Tuning a nanobody against a bacterial phosphoserine phosphatase

The target was phosphoserine phosphatase from Actinomycetota, an enzyme of serine biosynthesis. The site was a mostly helical patch with adjoining loops, where charged side chains mingled with hydrophobic ones.

Target sequence: MLVEGADLDKLQASVMDVAAQEEIDVAIQPHDLSRRSSRLVVLDVDSTLIRNEVIDLLGAEAGHRDAVAYLTERAMLGEIDYVDALKERVALLKGAKEDIIERAISKMILTAGGRTFIRTLKRLGYKVAIISGGFAPFTDHLARELDLDHAYSNTLQVVDGVLTGEVEGEIIDADRKATLLEDIALREGIPLEQTVAIGDGANDLPMLKKAGLGIAFNAKPALREAADTALNVPYLDAILFMLGVSREEVEAADALDTNFQ

Starting nanobody: QVQLQESGGGLVQAGGSLRLSCAVSGSFRSILIMDWYRQAPGKQRELVASLLSTGNALYADSVKGRFTITRDNAKNTVYLQMNSLKPEDTAVYYCHALLRPRDSDDRGQDYWGQGTQVTVSS

Predicted structure:
Amino acid sequence: MLVEGADLDKLQASVMDVAAQEEIDVAIQPHDLSRRSSRLVVLDVDSTLIRNEVIDLLGAEAGHRDAVAYLTERAMLGEIDYVDALKERVALLKGAKEDIIERAISKMILTAGGRTFIRTLKRLGYKVAIISGGFAPFTDHLARELDLDHAYSNTLQVVDGVLTGEVEGEIIDADRKATLLEDIALREGIPLEQTVAIGDGANDLPMLKKAGLGIAFNAKPALREAADTALNVPYLDAILFMLGVSREEVEAADALDTNFQ
Amino acid sequence: QVQLQESGGGLVQAGGSLRLSCAVSGSFRSILIMDWYRQAPGKQRELVASLLSTGNALYADSVKGRFTITRDNAKNTVYLQMNSLKPEDTAVYYCHALLRPRDSDDRGQDYWGQGTQVTVSS
Repeated sequence: MLVEGADLDKLQASVMDVAAQEEIDVAIQPHDLSRRSSRLVVLDVDSTLIRNEVIDLLGAEAGHRDAVAYLTERAMLGEIDYVDALKERVALLKGAKEDIIERAISKMILTAGGRTFIRTLKRLGYKVAIISGGFAPFTDHLARELDLDHAYSNTLQVVDGVLTGEVEGEIIDADRKATLLEDIALREGIPLEQTVAIGDGANDLPMLKKAGLGIAFNAKPALREAADTALNVPYLDAILFMLGVSREEVEAADALDTNFQ
Repeated sequence: QVQLQESGGGLVQAGGSLRLSCAVSGSFRSILIMDWYRQAPGKQRELVASLLSTGNALYADSVKGRFTITRDNAKNTVYLQMNSLKPEDTAVYYCHALLRPRDSDDRGQDYWGQGTQVTVSS
């Protein structure tokens, strides 16, 4: 299944053109004007908006890289309960000074096209939210950097500048992500049919099913099979064309950014 | 060199119990995680239970409430107490450790035992 460079470029361009054309045609038919002003996009963070797993970044800074990464992989494969695995990975951080958090934040890497994706959506009138099984300092950083409308995540307990190895409050598991998506949609006055959810892991499946459109992005095979659609490409902003946003609209949104800076 | 040796397997009737042991020997600096995996004929190897250095344990859903993993730190031995055994538990059980060997770099490495057969008759 090898495709040479010229053939790959042509194939990619053709798929994007057809997808954008077909989405635009479907969107135009009924009540098109009201649909654009009411849309919400909700993203997972780890391995979706960023290339990293936040808990693994924390584990590395705390000197527990190998044990945390091992448990992360087991949880992502569904071999152990997600909530139990989260608690145990956080327990390994007990005794670490809180400055590991800022060092871990500095090592987050945005997924390619992520900034363009969110900027374009916001210019087109979408509300954009993140719901993460990670931690508030990371999601707060992303929300400020990307001007997100909503951000939800877990809270690491810190006492006297030291991580206690505990998570505060209710843990955001797969079902909670779906509930939060529904709550955000209600608060924004957006019907669920007009929501999009994007994720990569098994803990996103209930949220993807709750949304009007669930997109598996570079996802494990099981999630790709269960999602409404899947995308395996290196660029997050490729999703814009699956939403019916034309190349002209993306370029126009980019031009407006330049004028408003 | 690091070695893992399982023992305690055998034939047992459904509803019965077995206790597996795994001893870690050799030269190593620290044990990060000790696990039990199992593999039934024609199936992929699957995680059964994990024991972290914190003393906390994680279990596959299929064995929760029936299996208990524990550790004797002084002997570097992990145990799997298996109660209420079912024919579906029939498999070769493998001990696994993620540990830092003394004669290697600072990264954790995977070590596996030879396996011990558990057969649960109906």

Every structure and every effect on binding here was a computational prediction, and none was measured. Numbering runs sequentially along each chain and follows no antibody scheme. All mutations were in the binder.

The starting design, the first lead, surrounded target Y70: binder D35 and Y37 hydrogen-bonded to it, while I33, H96 and L98 packed against it. In CDR2, L52, N56 and L58 gathered around target E88, and in CDR3, R107 and G108 engaged target D66.

When I33L+D35F+G108R was modeled, the complex was greatly destabilized. Binder I33 had rested on target A67, Y70 and L71, D35 had hydrogen-bonded to Y70, and the G108 backbone had bonded to D66. The mutant could not be placed reliably, so its contacts were unknown. Phenylalanine cannot replace the aspartate's hydrogen bond, but any of the mutations could have contributed.

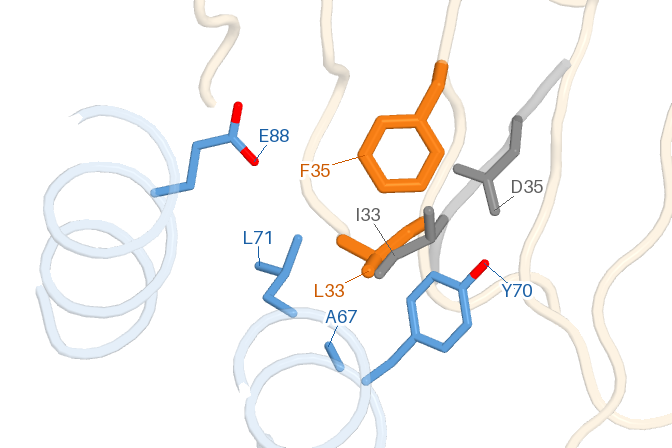
I33L and D35F near target A67, Y70 and L71, with old side chains gray, new ones orange and target residues blue. Here and below, any dashes link polar atoms that lie close in one sampled model; a bond that most other predictions lack is treated as absent in the text.

Under I33W+G108N, the interface was predicted to become much weaker. Again no dependable binding geometry emerged. Tryptophan may have been too large for the spot isoleucine filled against target A67, Y70 and L71, though its effect could not be separated from that of G108N.

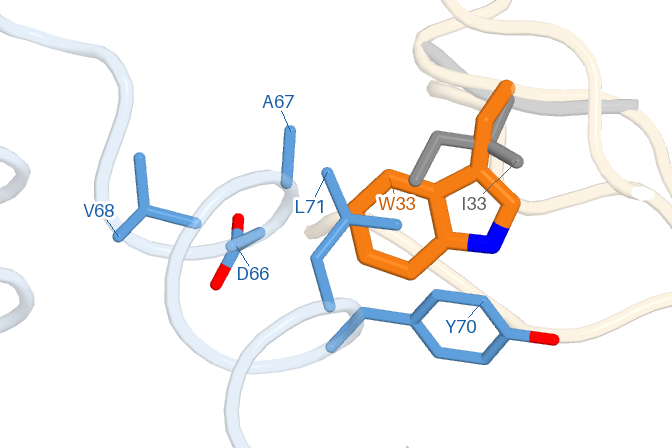
I33W laid onto the earlier design's pose, beside target A67, Y70 and L71.

With N56Y+L58A+Y59K, the binder was expected to bind far less avidly. Binder N56 had hydrogen-bonded to target E88, L58 had covered target I80, D84 and E88, and Y59 had made no consistent contact. The mutant's placement was uncertain, but trimming leucine to alanine plausibly removed useful packing. The starting design remained the current lead.

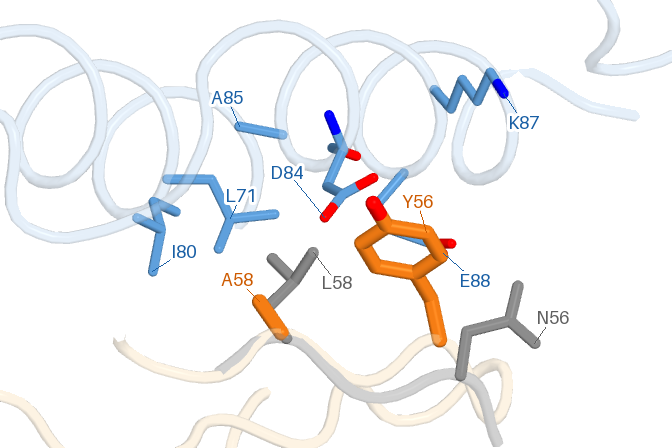
L58A and N56Y laid onto the earlier design's pose, near target I80, D84 and E88.

Relative to the current lead, L32E+G108A seemed to favor complex formation in the model, and both mutations were kept. Binder A108 retained the backbone hydrogen bond to target D66 and added packing against it, as a small methyl group could. Position 32 went from grazing target D66 to grazing H64 and A67. Elsewhere, binder R100 gained a hydrogen bond to the backbone of target G63, and R107 packed against D66. A better seated CDR3 was one possible explanation, but neither mutation was tested alone.

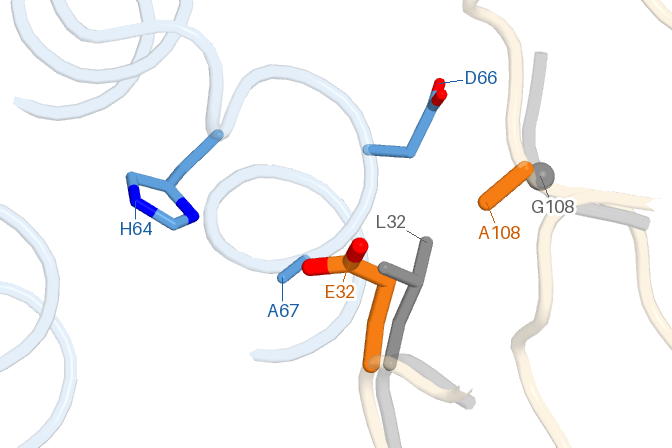
G108A and L32E beside target H64, D66 and A67.

In predicted binding, the L98I+A108H mutant was badly impaired. Binder L98 had touched target D66, A67 and Y70, whereas isoleucine, which branches closer to the backbone, reached only Y70. H108 kept alanine's contacts with target D66, but the recent gains at binder R100 and R107 disappeared, as did L47's contact with target E79. New hydrogen bonds from binder E32 to target H64 and binder T54 to target E88 apparently could not compensate.

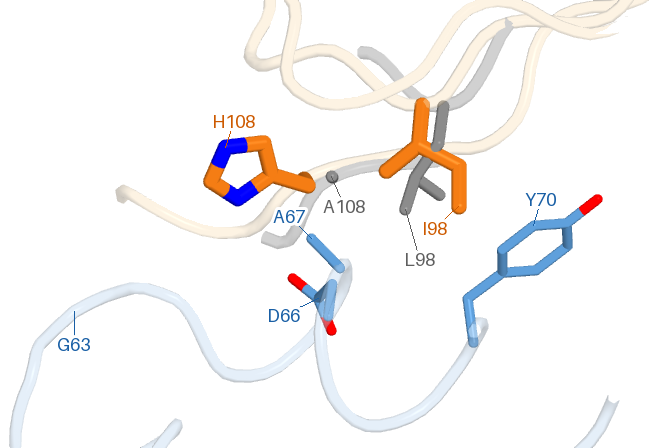
L98I and A108H with target G63, D66, A67 and Y70.

Modeling D35E+L52F sharply destabilized the complex. Binder E35 kept its contacts with target Y70 and even added a salt bridge to R74, while F52 lay against target L71 and E88 as leucine had. Binder T54 gained contact with target E88, but N56 and L58 lost their packing there, and binder L47 left target E79. The larger side chains may have displaced their neighbors, although the contacts did not clearly explain so large a drop.

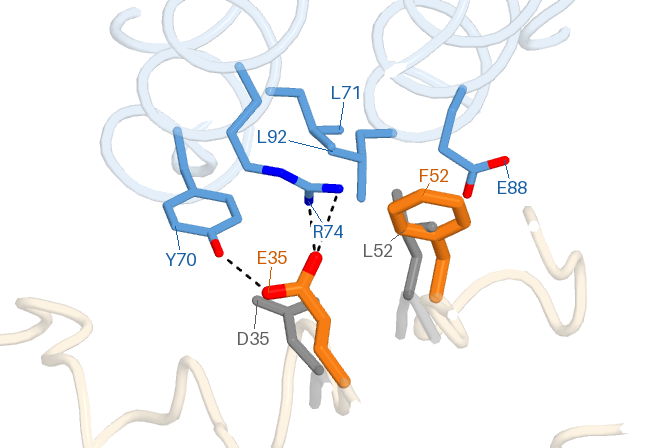
L52F and D35E among target Y70, L71, R74 and E88.

Under L52G+A108V, the computed interface became far weaker. Glycine removed the side chain that had met target L71 and E88, and valine added branching where alanine had fitted against target D66. Either could have been costly, and the mutant gave no trustworthy arrangement to inspect.

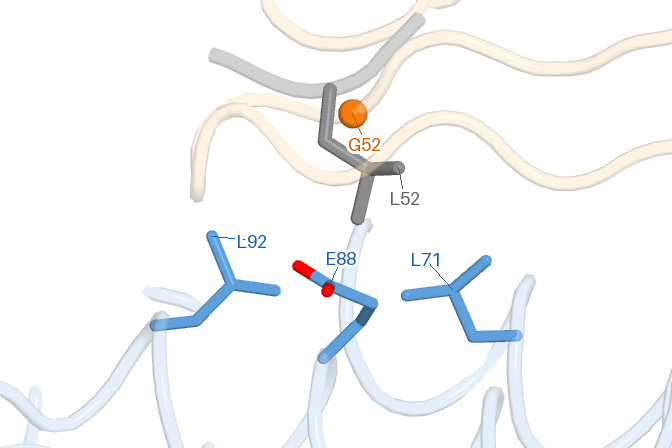
L52G laid onto the earlier design's pose, near target L71, E88 and L92.

With T54H+L58H+R107H, the prediction was for much less avid binding. Binder H107 only brushed target D66, giving up arginine's salt bridge. H54 kept target L92 but lost A91, and H58 met the same residues as leucine with a more polar ring. Binder L52 also lost target L71, and D35 traded packing on target Y70 for a salt bridge to R74. Lost charge pairing and poorer hydrophobic packing were both plausible causes.

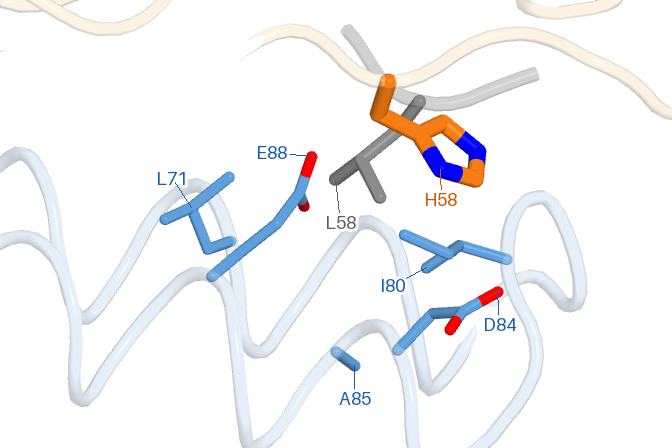
L58H with target L71, I80, D84, A85 and E88.

Compared with the current lead, M34L+N56G appeared to favor the modeled complex, and this mutant took over. Position 34 had no consistent target contact before or after, and glycine gave up N56's hydrogen bond to target E88. Meanwhile, binder L52 reached target L92, and binder L58 reached target L71 and A85. Removing the asparagine may have let CDR2 settle closer, or M34L may have adjusted the binder from within.

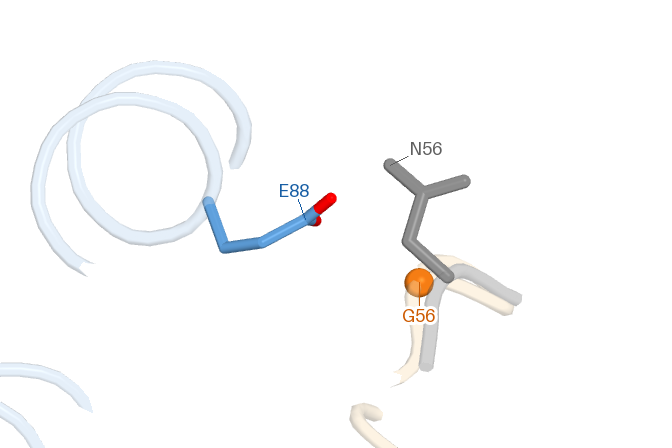
N56G next to target E88.

Binding-wise, A57T+Q109N+D110H was predicted to be improved, and it became the current lead. Binder H110 packed against target Y70, which aspartate had hardly reached. Position 57 still only skimmed target E88, and 109 stayed off the target. Binder E32 now hydrogen-bonded to target H64 and packed against A67, while binder L98 shifted from target D66 to A67. Ring packing and one less negative charge facing an acidic site made H110 an appealing explanation, though it was not isolated.

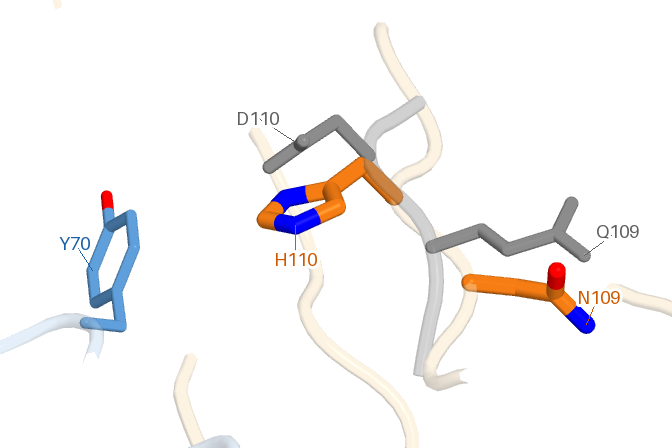
D110H and Q109N with target Y70.

When S104D+N109Q was modeled, the complex was essentially unaffected, and the current lead stayed. Binder D104 made a backbone hydrogen bond with target R65, which serine had only grazed, for no evident benefit. Restoring glutamine at 109 added no contact, suggesting that this position mattered little, unless opposing effects canceled.

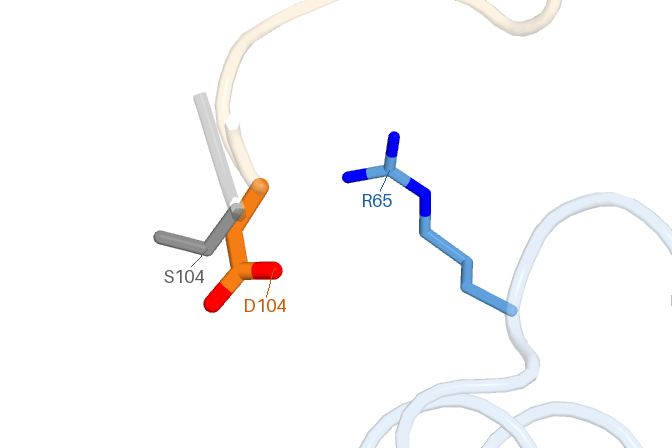
S104D beside target R65.

Under T54I+H110V, the interface was expected to become much weaker. Binder I54 added target A91 to threonine's contact with L92, but V110 lost target Y70. Binder E32 also lost target A67, and binder D106 lost its backbone hydrogen bond with target R65. This fitted a useful role for the histidine ring, without clearing T54I.

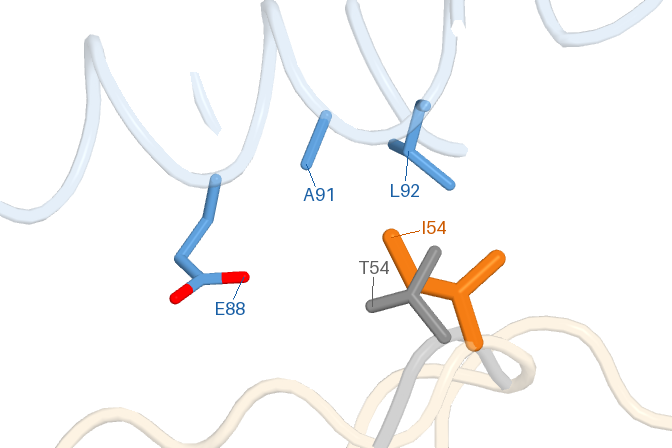
T54I near target E88, A91 and L92.

With E32L+L98Y, the binder was predicted to hold the target far less avidly. No convincing placement was found. Leucine could not supply E32's hydrogen bond to target H64, and tyrosine may have crowded target A67 and Y70. Since the starting design had docked with L32, L98Y was the likelier suspect.

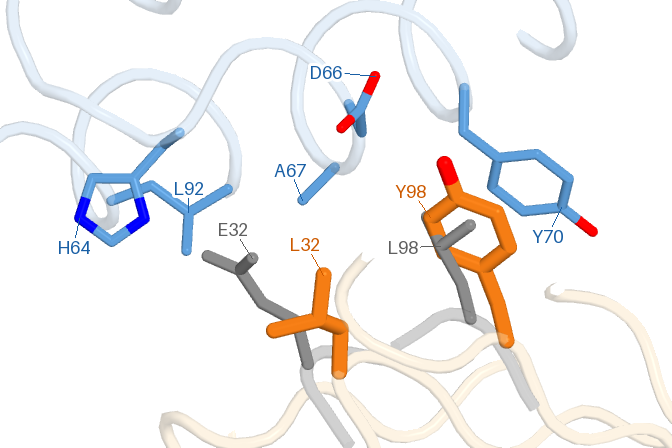
L98Y and E32L with target H64, D66, A67 and Y70.

Relative to the current lead, I33F+L58I+A108I seemed to strongly disfavor complex formation in the model. The mutations disturbed binder I33 against target A67, Y70 and L71, binder L58 against target I80, D84, A85 and E88, and binder A108 against target D66. The new geometry was unreliable, but with every replacement still hydrophobic, size or shape was the probable trouble.

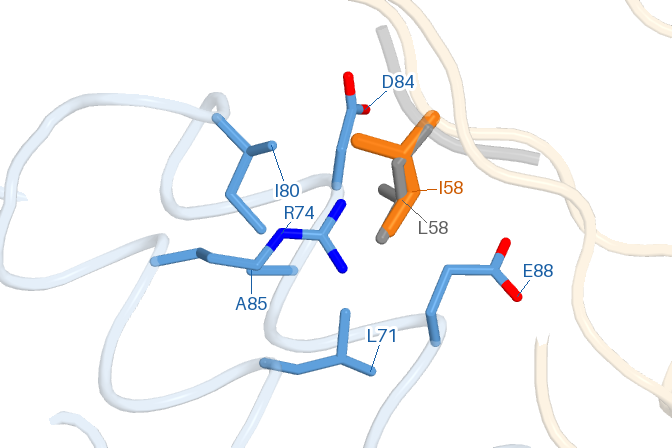
L58I among target I80, D84, A85 and E88.

The best design overall carried L32E+M34L+N56G+A57T+G108A+Q109N+D110H. Its interface was modeled with confidence, and it was predicted to bind far better than the start.

Final nanobody: QVQLQESGGGLVQAGGSLRLSCAVSGSFRSIEILDWYRQAPGKQRELVASLLSTGGTLYADSVKGRFTITRDNAKNTVYLQMNSLKPEDTAVYYCHALLRPRDSDDRANHYWGQGTQVTVSS

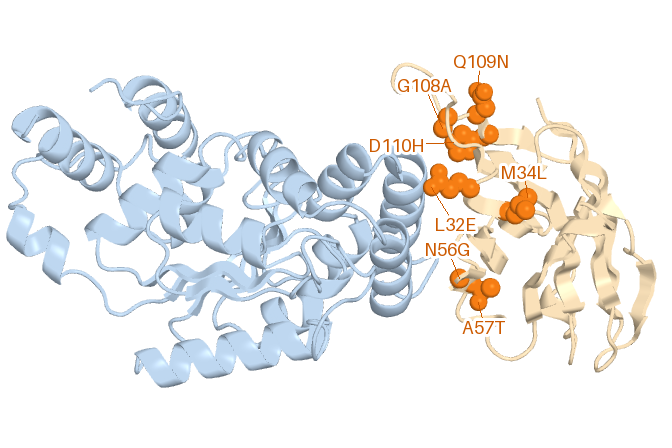
The final complex, with the target pale blue, the binder pale orange and side chains that differ from the start as orange spheres.

The predictions favored a binder that enclosed target Y70, with hydrogen bonds from D35 and Y37, aliphatic packing from I33 and L98, and histidine rings at 96 and 110. Binder leucines at 52 and 58 covered the patch around target L71, I80, E88 and L92, with glycine accepted at 56. From the framework, L47 met target R74 and E79, and K64 paired with target D84. At the other edge, the favored design set a small alanine at 108 against target D66, glutamate at 32 against target H64, and D106 against target R65.

Most mutations came in groups, so the warnings are inferences. The predictions argued against aromatics at 33, 52 and 98, anything larger than alanine at 108, replacing D35, and shortening or rebranching the leucines at 52, 58 and 98. On this site, preserving close packing appeared to count for more than adding a hydrogen bond or salt bridge.